# Design review: a nanobody against an HPt domain-containing protein

The target is an HPt domain-containing protein from a candidate-phyla bacterium. Domains of this family relay phosphoryl groups through a histidine in bacterial signalling. Both the structures and the outcomes described here were computed; nothing was measured in a laboratory.

Target sequence: MTPRDGQLDESPVRMSLALGRVDGDKDLLEELVHTFQEDLSERVAALTAAIRRGDDQETFHAAHSLRGPLGILCAEKALALAEELETLGRAGRLGGAAAVGEAFEREMTKVAAFLSSFDWKSL

The binder is a nanobody of 117 residues, a single domain that usually reaches its target through three variable loops, CDR1 to CDR3. Residues of both chains are numbered sequentially along the sequences shown.

Starting nanobody: QVQLAESGGGLVQPGGSLRLSCSASGGDIDDYDLGWYRQAPGKQRELVASISSGGGGYTNYADSVKGRFTISRDNVEKRVYLEMNNLKPEDTAVYYCNAMDEYEVYWGQGTQVTVSS

Predicted complex (target, then binder):
């Protein structure tokens, strides 16, 4: 169905796949999304602040804490960026982390906008 | 595969306290987000509290339980706890332990909490 030769705006969250991760429980998925929305800005802010101050241990912990929520929600681009930041933090190699952190913030802005406007009836 | 078992539910009067415990087996829990959900009869399952994996210890609580309930985890003993204080009749529900990572969601069988005057 999805041709590779066309320009498609990939959704920052693949909600139909996320439904599969919760065994089709739409009400549970909606609850997880609302919980994640409340938590999202604080966790992103913690990660961004850790990168700015060069705190590799906190960069690792903050990025690691985002993997579960992002994975369950099938936010694949955001998850990949969080994993990259986790790796940089674990290795103590924050020299390139600012650029990855900026990309992560941009992707998380897309994730947040998607979640706040999502039509649950469409699912 | 992780298997979860809740305990500590029961009957309590309004204003009382309970401590729920959830034990995990079949693997380490270090990399899982852990949580407690509840479901009252005829209602949908709702989040009560969650605590992130890793050393950061990020928590989240439903507005209805903030200041009354506390989630904690013990990765060595493979347990997650819910301290419930100042219980109200509206807290009556089956409480489920939950563990999730980026691929899997695991549930316990549930423990009944009944708050009745």
């Amino acid at each position: 169905m999805t041709p590779r030769d066309g320009q498609l705006d990939e959704s920052p969250v693949r909600m139909s796949l996320a439904l599969g991760r919760v065994d089709g429980d739409k009400d549970l998925l909606e609850e997880l999304v609302h919980t994640f929305q409340e938590d999202l800005s604080e966790r992103v802010a913690a990660l961004t602040a850790a990168i700015r101050r060069g705190d590799d241990q906190e960069t690792f912990h903050a990025a690691h804490s985002l993997r579960g929520p992002l994975g369950i929600l099938c936010a694949e681009k955001a998850l990949a960026l969080a994993e990259e930041l986790e790796t940089l933090g674990r290795a103590g190699r924050l020299g390139g982390a600012a650029a990855v952190g900026e990309a992560f913030e941009r992707e998380m802005t897309k994730v947040a906008a998607f979640l706040s406007s999502f039509d649950w009836k469409s699912l | 595969q992780v298997q979860l078992a809740e305990s500590g539910g029961g009957l309590v009067q309004p204003g009382g306290s309970l401590r729920l415990s959830c034990s995990a087996s079949g693997g380490d829990i270090d990399d899982y987000d852990l949580g407690w959900y509840r479901q009252a009869p005829g209602k949908q399952r709702e989040l009560v509290a969650s605590i992130s994996s890793g050393g950061g210890g990020y928590t989240n609580y439903a507005d209805s339980v903030k200041g009354r309930f506390t989630i904690s985890r013990d990765n060595v003993e493979k347990r997650v706890y819910l301290e419930m204080n100042n219980l109200k009749p509206e807290d009556t529900a089956v409480y489920y332990c939950n563990a999730m990572d980026e691929y899997e969601v695991y549930w316990g069988q549930g423990t009944q909490v009944t708050v009745s005057s």

In the starting model the nanobody sat on a helical surface of the target. From CDR2, Tyr58 hydrogen-bonded to target Glu58 and packed against target Ala62 and Ser65, while Ser53 hydrogen-bonded to target His64. From CDR3, Glu102 formed a salt bridge with target Arg67, and its backbone hydrogen-bonded to target Arg21, although target Glu83 placed a like charge nearby. The framework contributed too: Tyr37 and Trp107 packed on target Leu28, Tyr37 also reached target Leu32, and Leu47 lay against target Thr35. This was the first baseline. Each variant below was built on the best design so far and compared with it.

## 1. Asp33→Asn / Gly54→Thr / Glu104→Asn

This variant combined three swaps, in CDR1, CDR2 and CDR3, and was predicted to destabilize the complex. The baseline stayed as it was. All three binder residues had been peripheral: Asp33 near target Ser65, Gly68 and Pro69, Gly54 near target His64, and Glu104 near target Ile72. The variant could not be placed reliably, so its new contacts are unknown. Added bulk at Gly54 may have crowded the surface, but the loss cannot be assigned to any one swap.

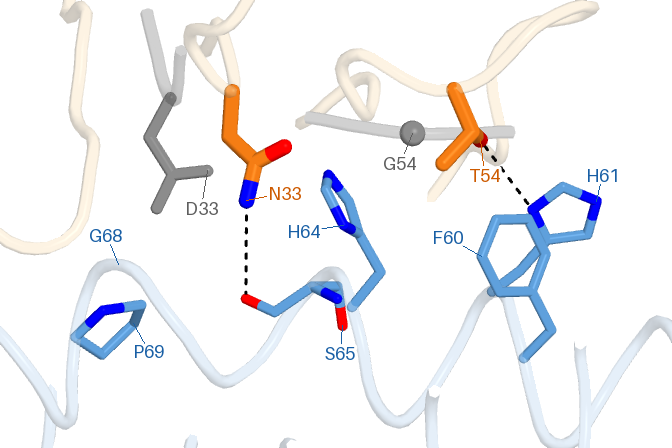
Asp33→Asn and Gly54→Thr, with target residues Phe60, His61, His64, Ser65, Gly68 and Pro69; the old side chains are gray, the new ones orange and the target's blue. Here and below, any dashes link polar atoms that lie close in one sampled model; the text goes by what most predictions agree on, which may be fewer bonds.

## 2. Tyr58→Ser

This single CDR2 swap brought a large predicted loss, and Tyr58 was kept. In the baseline, Tyr58 combined a hydrogen bond to target Glu58 with packing against target Ala62 and Ser65. Serine retains a hydroxyl but has no aromatic ring and is much shorter. The likely reason for the loss is that so small a side chain could not replace both contacts, though the model offered no dependable pose to confirm it.

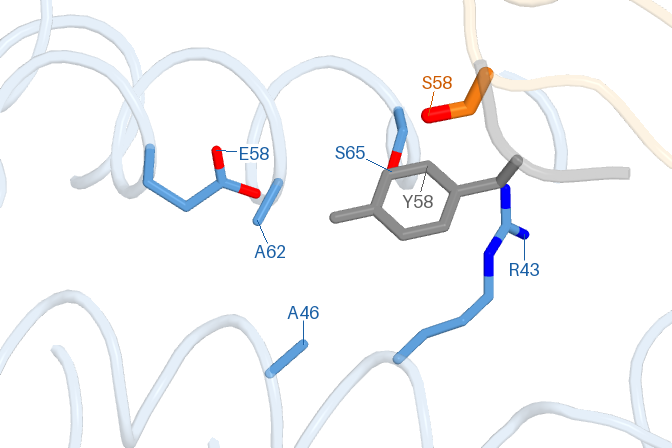
Tyr58→Ser, with target residues Arg43, Ala46, Glu58, Ala62 and Ser65.

## 3. Thr59→Tyr / Val105→Glu

With one swap in CDR2 and one in CDR3, predicted binding was greatly reduced, and neither was carried forward. Thr59 had made no steady contact with the target. Val105 sat at the edge of target Arg21, Val22 and Ile72. Glutamate would put a charge beside the two hydrophobic residues there, a plausible cost, but the pair was tested together and the new interface was not resolved with confidence.

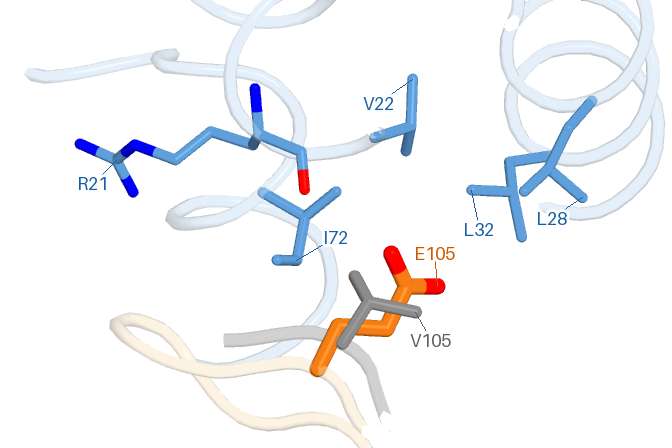
Val105→Glu, with the variant laid onto the earlier design's pose and target residues Arg21, Val22, Leu28, Leu32 and Ile72.

## 4. Glu104→Ser

This lone CDR3 swap was predicted to stabilize the complex, and Ser104 became part of the new baseline. Both the old glutamate and the new serine lay only at the margin of target Ile72. Serine is smaller and uncharged, which may suit a hydrophobic neighbour better, but the contacts were too slight to explain the gain.

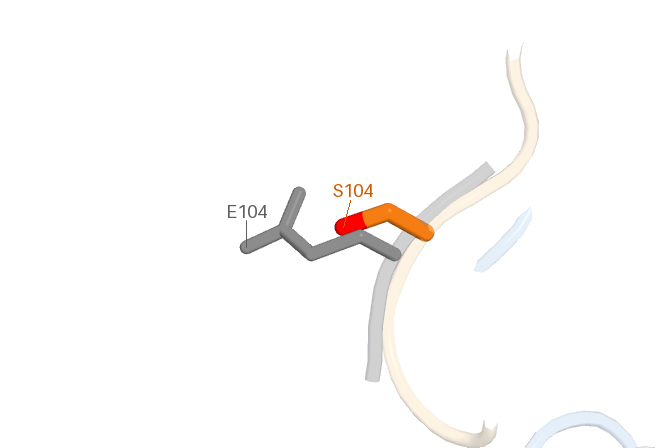
Glu104→Ser, with no target residue close enough to be drawn.

## 5. Gly56→Ile / Asp101→Arg / Ser104→Thr

One CDR2 swap and two in CDR3 gave a variant whose predicted affinity was far lower. The baseline kept Gly56, Asp101 and Ser104. Gly56 had skimmed target His61, Asp101 had come near target Gly68 and Ile72, and Ser104 had hovered by target Ile72. All three replacements were larger, so crowding is a reasonable inference. Without a trustworthy pose, the individual contributions cannot be separated.

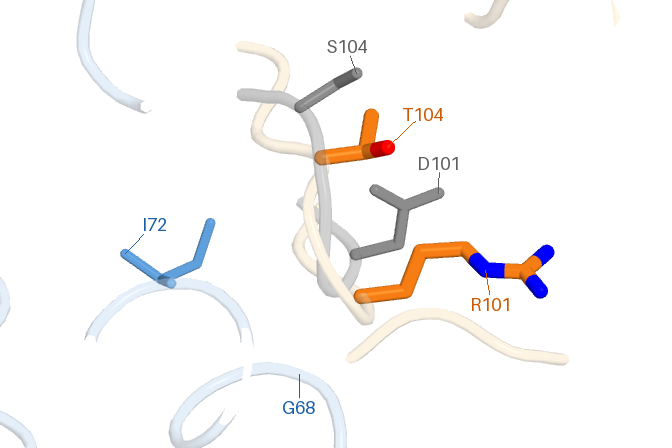
Asp101→Arg and Ser104→Thr, with target residues Gly68 and Ile72.

## 6. Gly55→Arg / Asp101→Glu / Tyr103→Phe

This combination, one swap in CDR2 and two in CDR3, was predicted to destabilize the complex strongly, so the baseline was unchanged. Gly55 had been close to target His61, Asp101 to target Gly68 and Ile72, and Tyr103 to target Arg21 and Ile72, all lightly. Arginine is far bulkier than glycine and may not have fitted, but the model did not settle on a clear arrangement and the three effects remain entangled.

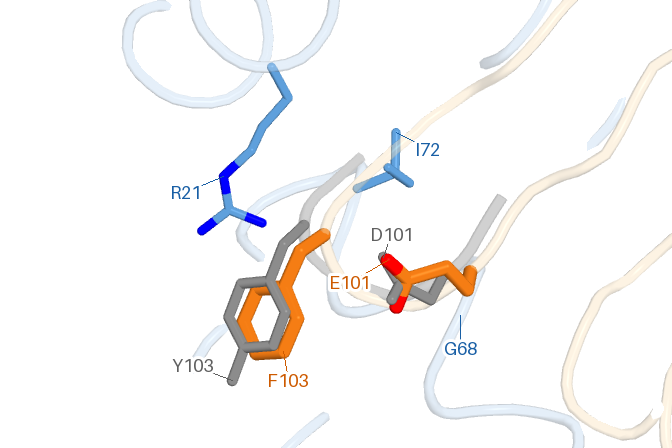
Tyr103→Phe and Asp101→Glu, with target residues Arg21, Gly68 and Ile72.

## 7. Asp31→Asn / Tyr58→Ser

Here a CDR1 swap joined the serine swap at Tyr58, and the result was a large predicted loss. Both original residues were retained. Asp31 had only grazed target His64, whereas Tyr58 hydrogen-bonded to target Glu58 and packed on target Ala46, Ala62 and Ser65. Losing the tyrosine's ring probably mattered, since the same swap alone had been costly on the earlier baseline. The share due to Asp31 is unknown.

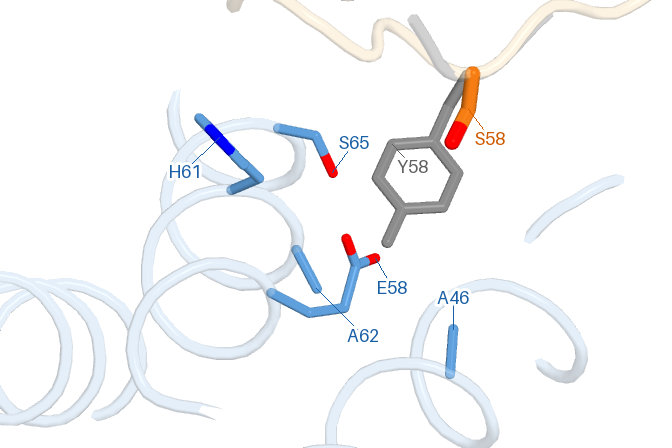
Tyr58→Ser, with the variant laid onto the earlier design's pose and target residues Ala46, Glu58, His61, Ala62 and Ser65.

## 8. Gly54→Tyr / Tyr58→Val / Met100→Phe

Predicted binding was sharply reduced by this set of two CDR2 swaps and one CDR3 swap, and none was kept. Gly54 had lain near target His64 and Met100 near target Ile72, both weakly engaged. Tyr58 had the fuller role, bonding to target Glu58 and packing on its neighbours. Valine cannot make a side-chain hydrogen bond, which may account for part of the loss, but the combination does not isolate it, and no firm pose emerged.

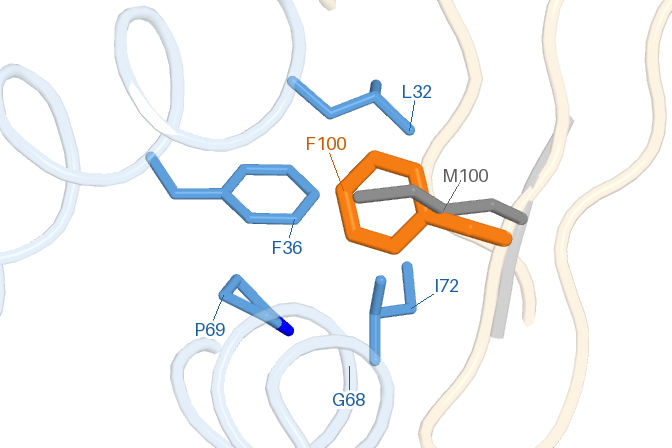
Met100→Phe, with target residues Leu32, Phe36, Gly68, Pro69 and Ile72.

## 9. Ser52→Ala

Predicted binding was essentially unchanged by this single CDR2 swap, and the baseline kept Ser52. The serine had packed against target Ser65, and the alanine did the same. The swap removed a hydroxyl that had made no hydrogen bond to the target in the model, which fits the neutral outcome.

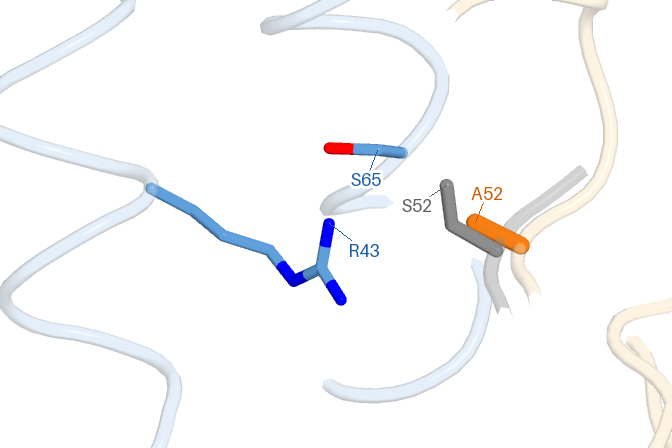
Ser52→Ala, with target residues Arg43 and Ser65.

## 10. Tyr58→Leu

Tested alone, this CDR2 swap gave a much lower predicted affinity, and Tyr58 stayed. The tyrosine had packed on target Ala46, Ala62 and Ser65 while hydrogen-bonding to target Glu58. Leucine keeps considerable hydrophobic bulk but has neither a hydroxyl nor an aromatic ring. The inference is that greasy bulk alone was not enough here, although the variant's own contacts could not be read with confidence.

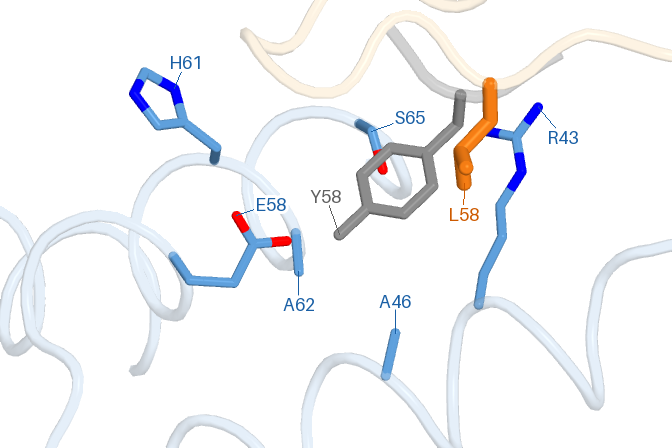
Tyr58→Leu, with target residues Arg43, Ala46, Glu58, His61, Ala62 and Ser65.

## 11. Gly54→Tyr / Tyr58→Lys / Glu102→Leu

Two CDR2 swaps and one in CDR3 together produced a large predicted loss, leaving the baseline in place. Gly54 had been a minor neighbour of target His64. Tyr58 had its hydrogen bond to target Glu58, and Glu102 had its salt bridge with target Arg67 plus packing on target Arg67 and Gly71. Leucine cannot form a salt bridge, so that attraction was probably lost. How much each swap cost cannot be told from this uncertain model.

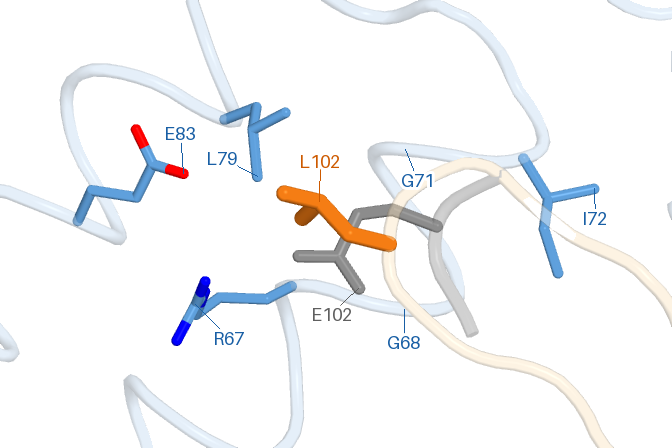
Glu102→Leu, with target residues Arg67, Gly68, Gly71, Ile72, Leu79 and Glu83.

## 12. Glu102→Asn

This single CDR3 swap was predicted to destabilize the complex, and Glu102 was retained. The glutamate had paired with target Arg67 and packed on target Arg67 and Gly71, despite the like charge of target Glu83. Asparagine is polar but neutral. It would ease the repulsion from Glu83 but give up the salt bridge, and the second effect seems to have weighed more. No reliable pose was available to check this.

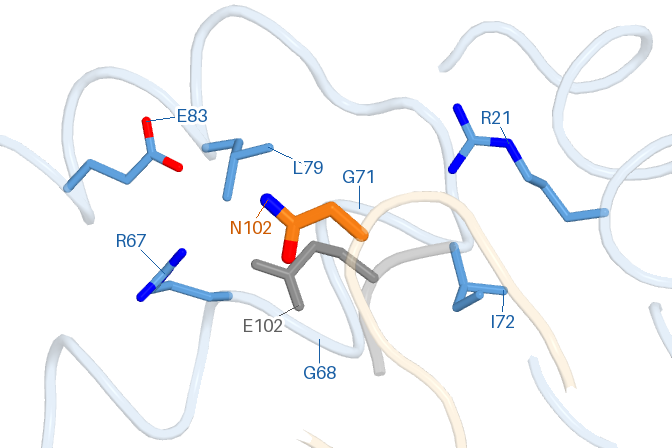
Glu102→Asn, with target residues Arg21, Arg67, Gly68, Gly71, Ile72, Leu79 and Glu83.

## 13. Leu34→Met / Ser52→Ala / Gly55→Ser

One CDR1 swap and two in CDR2 gave a predicted gain, and all three entered the new baseline. Leu34 had no steady target contact before or after the swap. Ala52 moved from target Ser65 to the fringe of target His64, and Ser55 no longer touched the target steadily.

The larger change was a shift of the whole pose. Binder Asp33 gained a hydrogen bond to target His64, Tyr37 packed on target Thr35, and Met100 packed on target Gly68. In exchange, Leu47 left Thr35, Ser53 lost its hydrogen bond to His64, and Tyr58 left Ala46. The new contacts may underlie the gain, but which swap prompted the shift is unresolved. Ser52→Ala had been neutral by itself on the previous baseline.

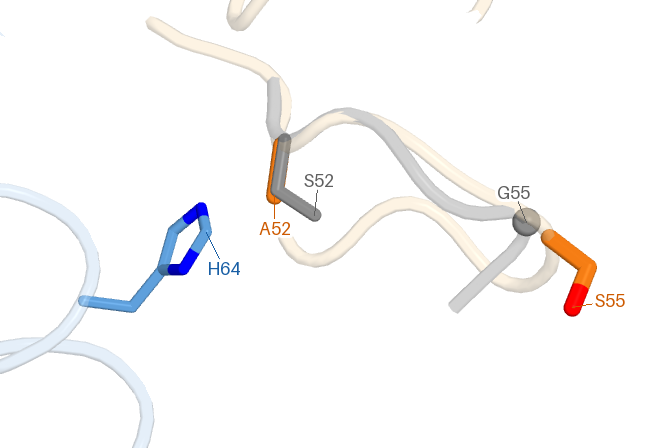
Ser52→Ala and Gly55→Ser, with the old binder laid onto the new pose and target residue His64.

## 14. Met100→Val / Asp101→Glu

These neighbouring CDR3 swaps were predicted to destabilize the complex strongly, and the baseline kept Met100 and Asp101. Met100 now packed on target Phe36, Gly68, Pro69 and Ile72, while Asp101 stayed marginal to Gly68 and Ile72. Valine is shorter than methionine and may have filled this hydrophobic patch less well. Asp101→Glu could equally have contributed, and the variant's placement was unclear.

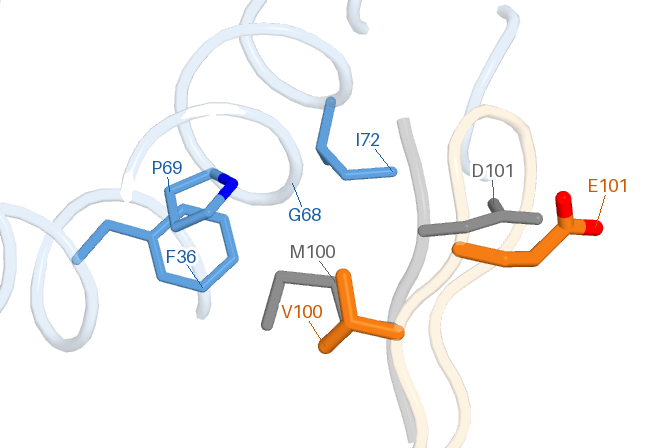
Met100→Val and Asp101→Glu, with the variant laid onto the earlier design's pose and target residues Phe36, Gly68, Pro69 and Ile72.

## 15. Met100→Ile / Asp101→Asn

With both swaps in CDR3, predicted affinity was higher, and Ile100 and Asn101 joined the baseline. Ile100 packed on the same target residues as the methionine had: Phe36, Gly68, Pro69 and Ile72. Asn101 kept its predecessor's light approach to Gly68 and Ile72. Isoleucine preserved the hydrophobic character this patch appears to suit, but the unchanged contacts do not explain the improvement or show which swap produced it.

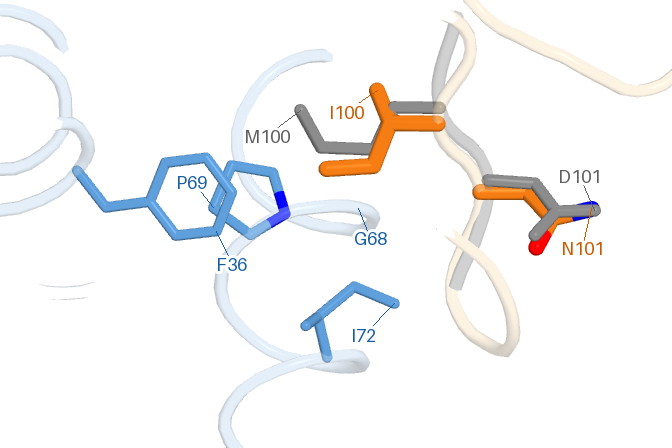
Met100→Ile and Asp101→Asn, with target residues Phe36, Gly68, Pro69 and Ile72.

## 16. Val105→Asp

This single CDR3 swap caused a large predicted loss, and Val105 remained. In the shifted pose, the valine packed on target Leu32 and Ile72, both hydrophobic. Aspartate would bring a negative charge into that setting with nothing there to pair with it, a likely reason for the penalty. The model gave no settled picture of the variant itself.

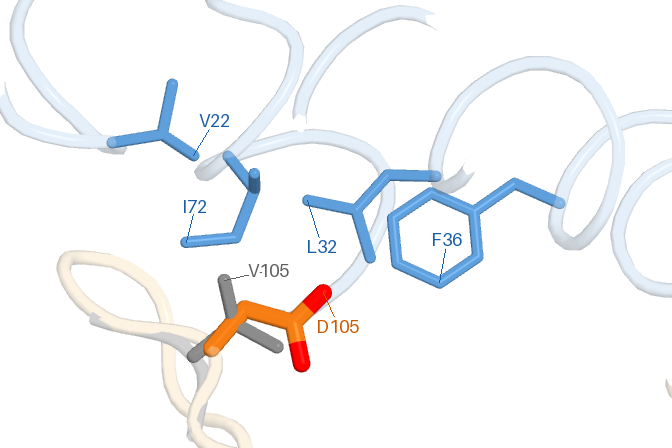
Val105→Asp, with the variant laid onto the earlier design's pose and target residues Val22, Leu32, Phe36 and Ile72.

## 17. Ser53→Asn / Glu102→Phe

A CDR2 swap and a CDR3 swap together left predicted binding greatly reduced, so neither was adopted. Ser53 had only a light contact with target His64. Glu102 had a salt bridge with target Arg67, packing on the same residue, and a backbone hydrogen bond to target Arg21. Phenylalanine offers bulk but no charge, so the salt bridge would be lost. That probably contributed, though the paired swap and the unresolved pose leave room for doubt.

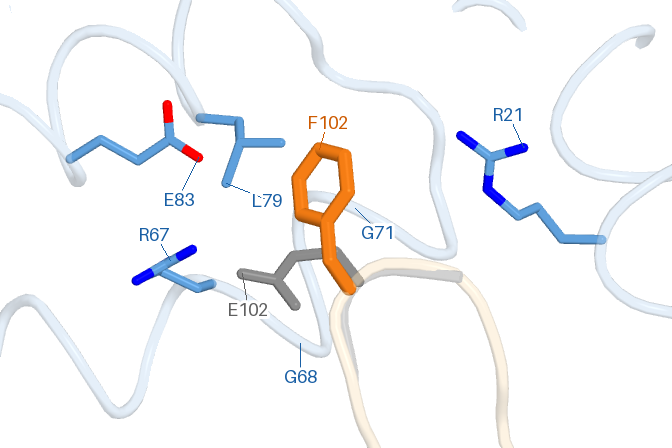
Glu102→Phe, with the variant laid onto the earlier design's pose and target residues Arg21, Arg67, Gly68, Gly71, Leu79 and Glu83.

## 18. Asp33→Leu / Tyr58→Arg

Swapping these CDR1 and CDR2 residues together was predicted to destabilize the complex severely, and both originals stayed. Asp33 had hydrogen-bonded to target His64, and Tyr58 had bonded to target Glu58 while packing on target His61. Leucine cannot make a side-chain hydrogen bond. Arginine could in principle attract Glu58, but any such benefit did not rescue the variant. The separate costs remain unknown, as does the altered interface.

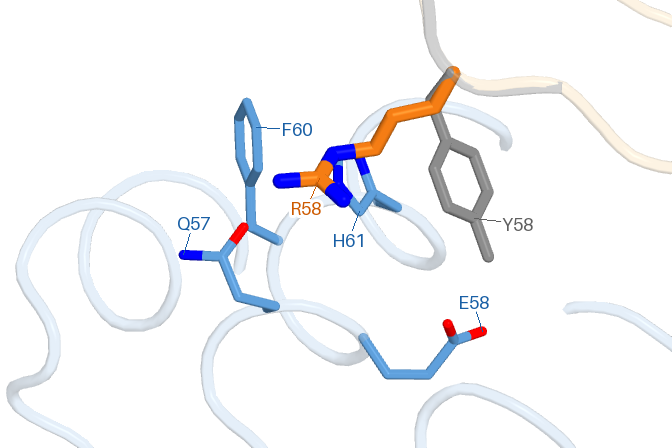
Tyr58→Arg, with the variant laid onto the earlier design's pose and target residues Gln57, Glu58, Phe60 and His61.

## 19. Asp33→Gly / Tyr58→Lys / Ile100→Ala

This variant, with one swap in each CDR, showed a large predicted loss, and the baseline was left intact. Asp33 had hydrogen-bonded to target His64, Tyr58 had bonded to target Glu58 and packed on His61, and Ile100 had filled the patch formed by target Phe36, Gly68, Pro69 and Ile72. Glycine and alanine are both much smaller than the residues they replaced, so lost contact is a fair inference. The model could not be resolved well enough to divide the blame.

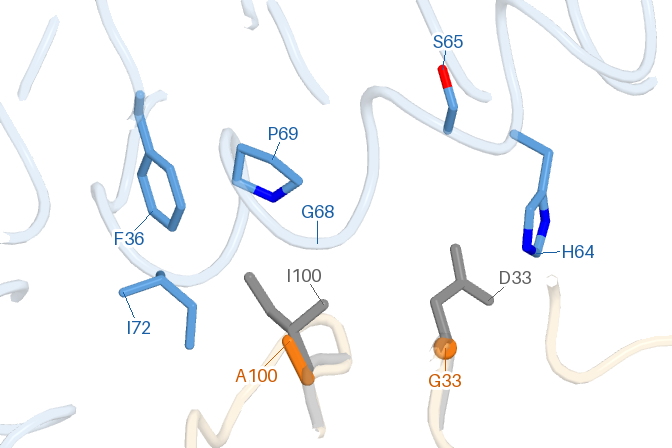
Ile100→Ala and Asp33→Gly, with the variant laid onto the earlier design's pose and target residues Phe36, His64, Ser65, Gly68, Pro69 and Ile72.

## The final design

The best design was the baseline reached with Met100→Ile / Asp101→Asn. It also carried Glu104→Ser and Leu34→Met / Ser52→Ala / Gly55→Ser. Its predicted affinity was far higher than that of the starting nanobody, and its interface was modelled with confidence. Whether it binds in reality is unknown.

Final nanobody: QVQLAESGGGLVQPGGSLRLSCSASGGDIDDYDMGWYRQAPGKQRELVASIASGSGGYTNYADSVKGRFTISRDNVEKRVYLEMNNLKPEDTAVYYCNAINEYSVYWGQGTQVTVSS

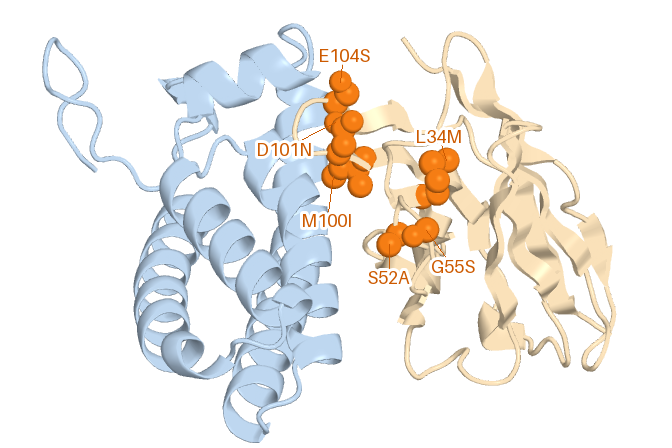
The whole final complex, with the target pale blue, the binder pale orange and the side chains that differ from the start shown as orange spheres.

## What this target wants from a binder

The predictions favored a tyrosine at binder position 58, where it hydrogen-bonded to target Glu58 and packed on nearby residues. Serine and leucine each brought a large predicted loss when tested alone. Valine, lysine and arginine also appeared only in variants with large losses, though always alongside other swaps. Neither a small, a greasy nor a basic side chain replaced the tyrosine successfully.

Position 102 favored glutamate, matched to target Arg67. Asparagine alone was worse, and leucine and phenylalanine appeared only in losing combinations. The nearby target Glu83 did not make removing the acid worthwhile.

The hydrophobic patch on the target called for hydrophobic side chains. Val105 faced target Leu32 and Ile72, and aspartate there was strongly unfavorable by itself; glutamate failed in a pair. At position 100, isoleucine against target Phe36, Gly68, Pro69 and Ile72 belonged to an improved variant. Phenylalanine, valine and alanine belonged to losing ones, which hints at a preference for a particular size and shape without proving it.

Asp33 is worth keeping for its modelled hydrogen bond to target His64. Asparagine, leucine and glycine all came with losses, but never alone. Tyr37 and Trp107 also supported the final model, with Tyr37 packing on target Thr35 and hydrogen-bonding to target Asp39, and Trp107 packing on target Leu32. Neither was varied, so their importance is untested.

At the margins, the predictions favored small side chains. Serine at 104 gave a gain alone, and alanine at 52 was neutral alone. Serine at 55 and asparagine at 101 were each part of an improved combination. Larger residues at 54, 55 and 56 occurred only in losing combinations, so added bulk there calls for caution rather than a firm ban.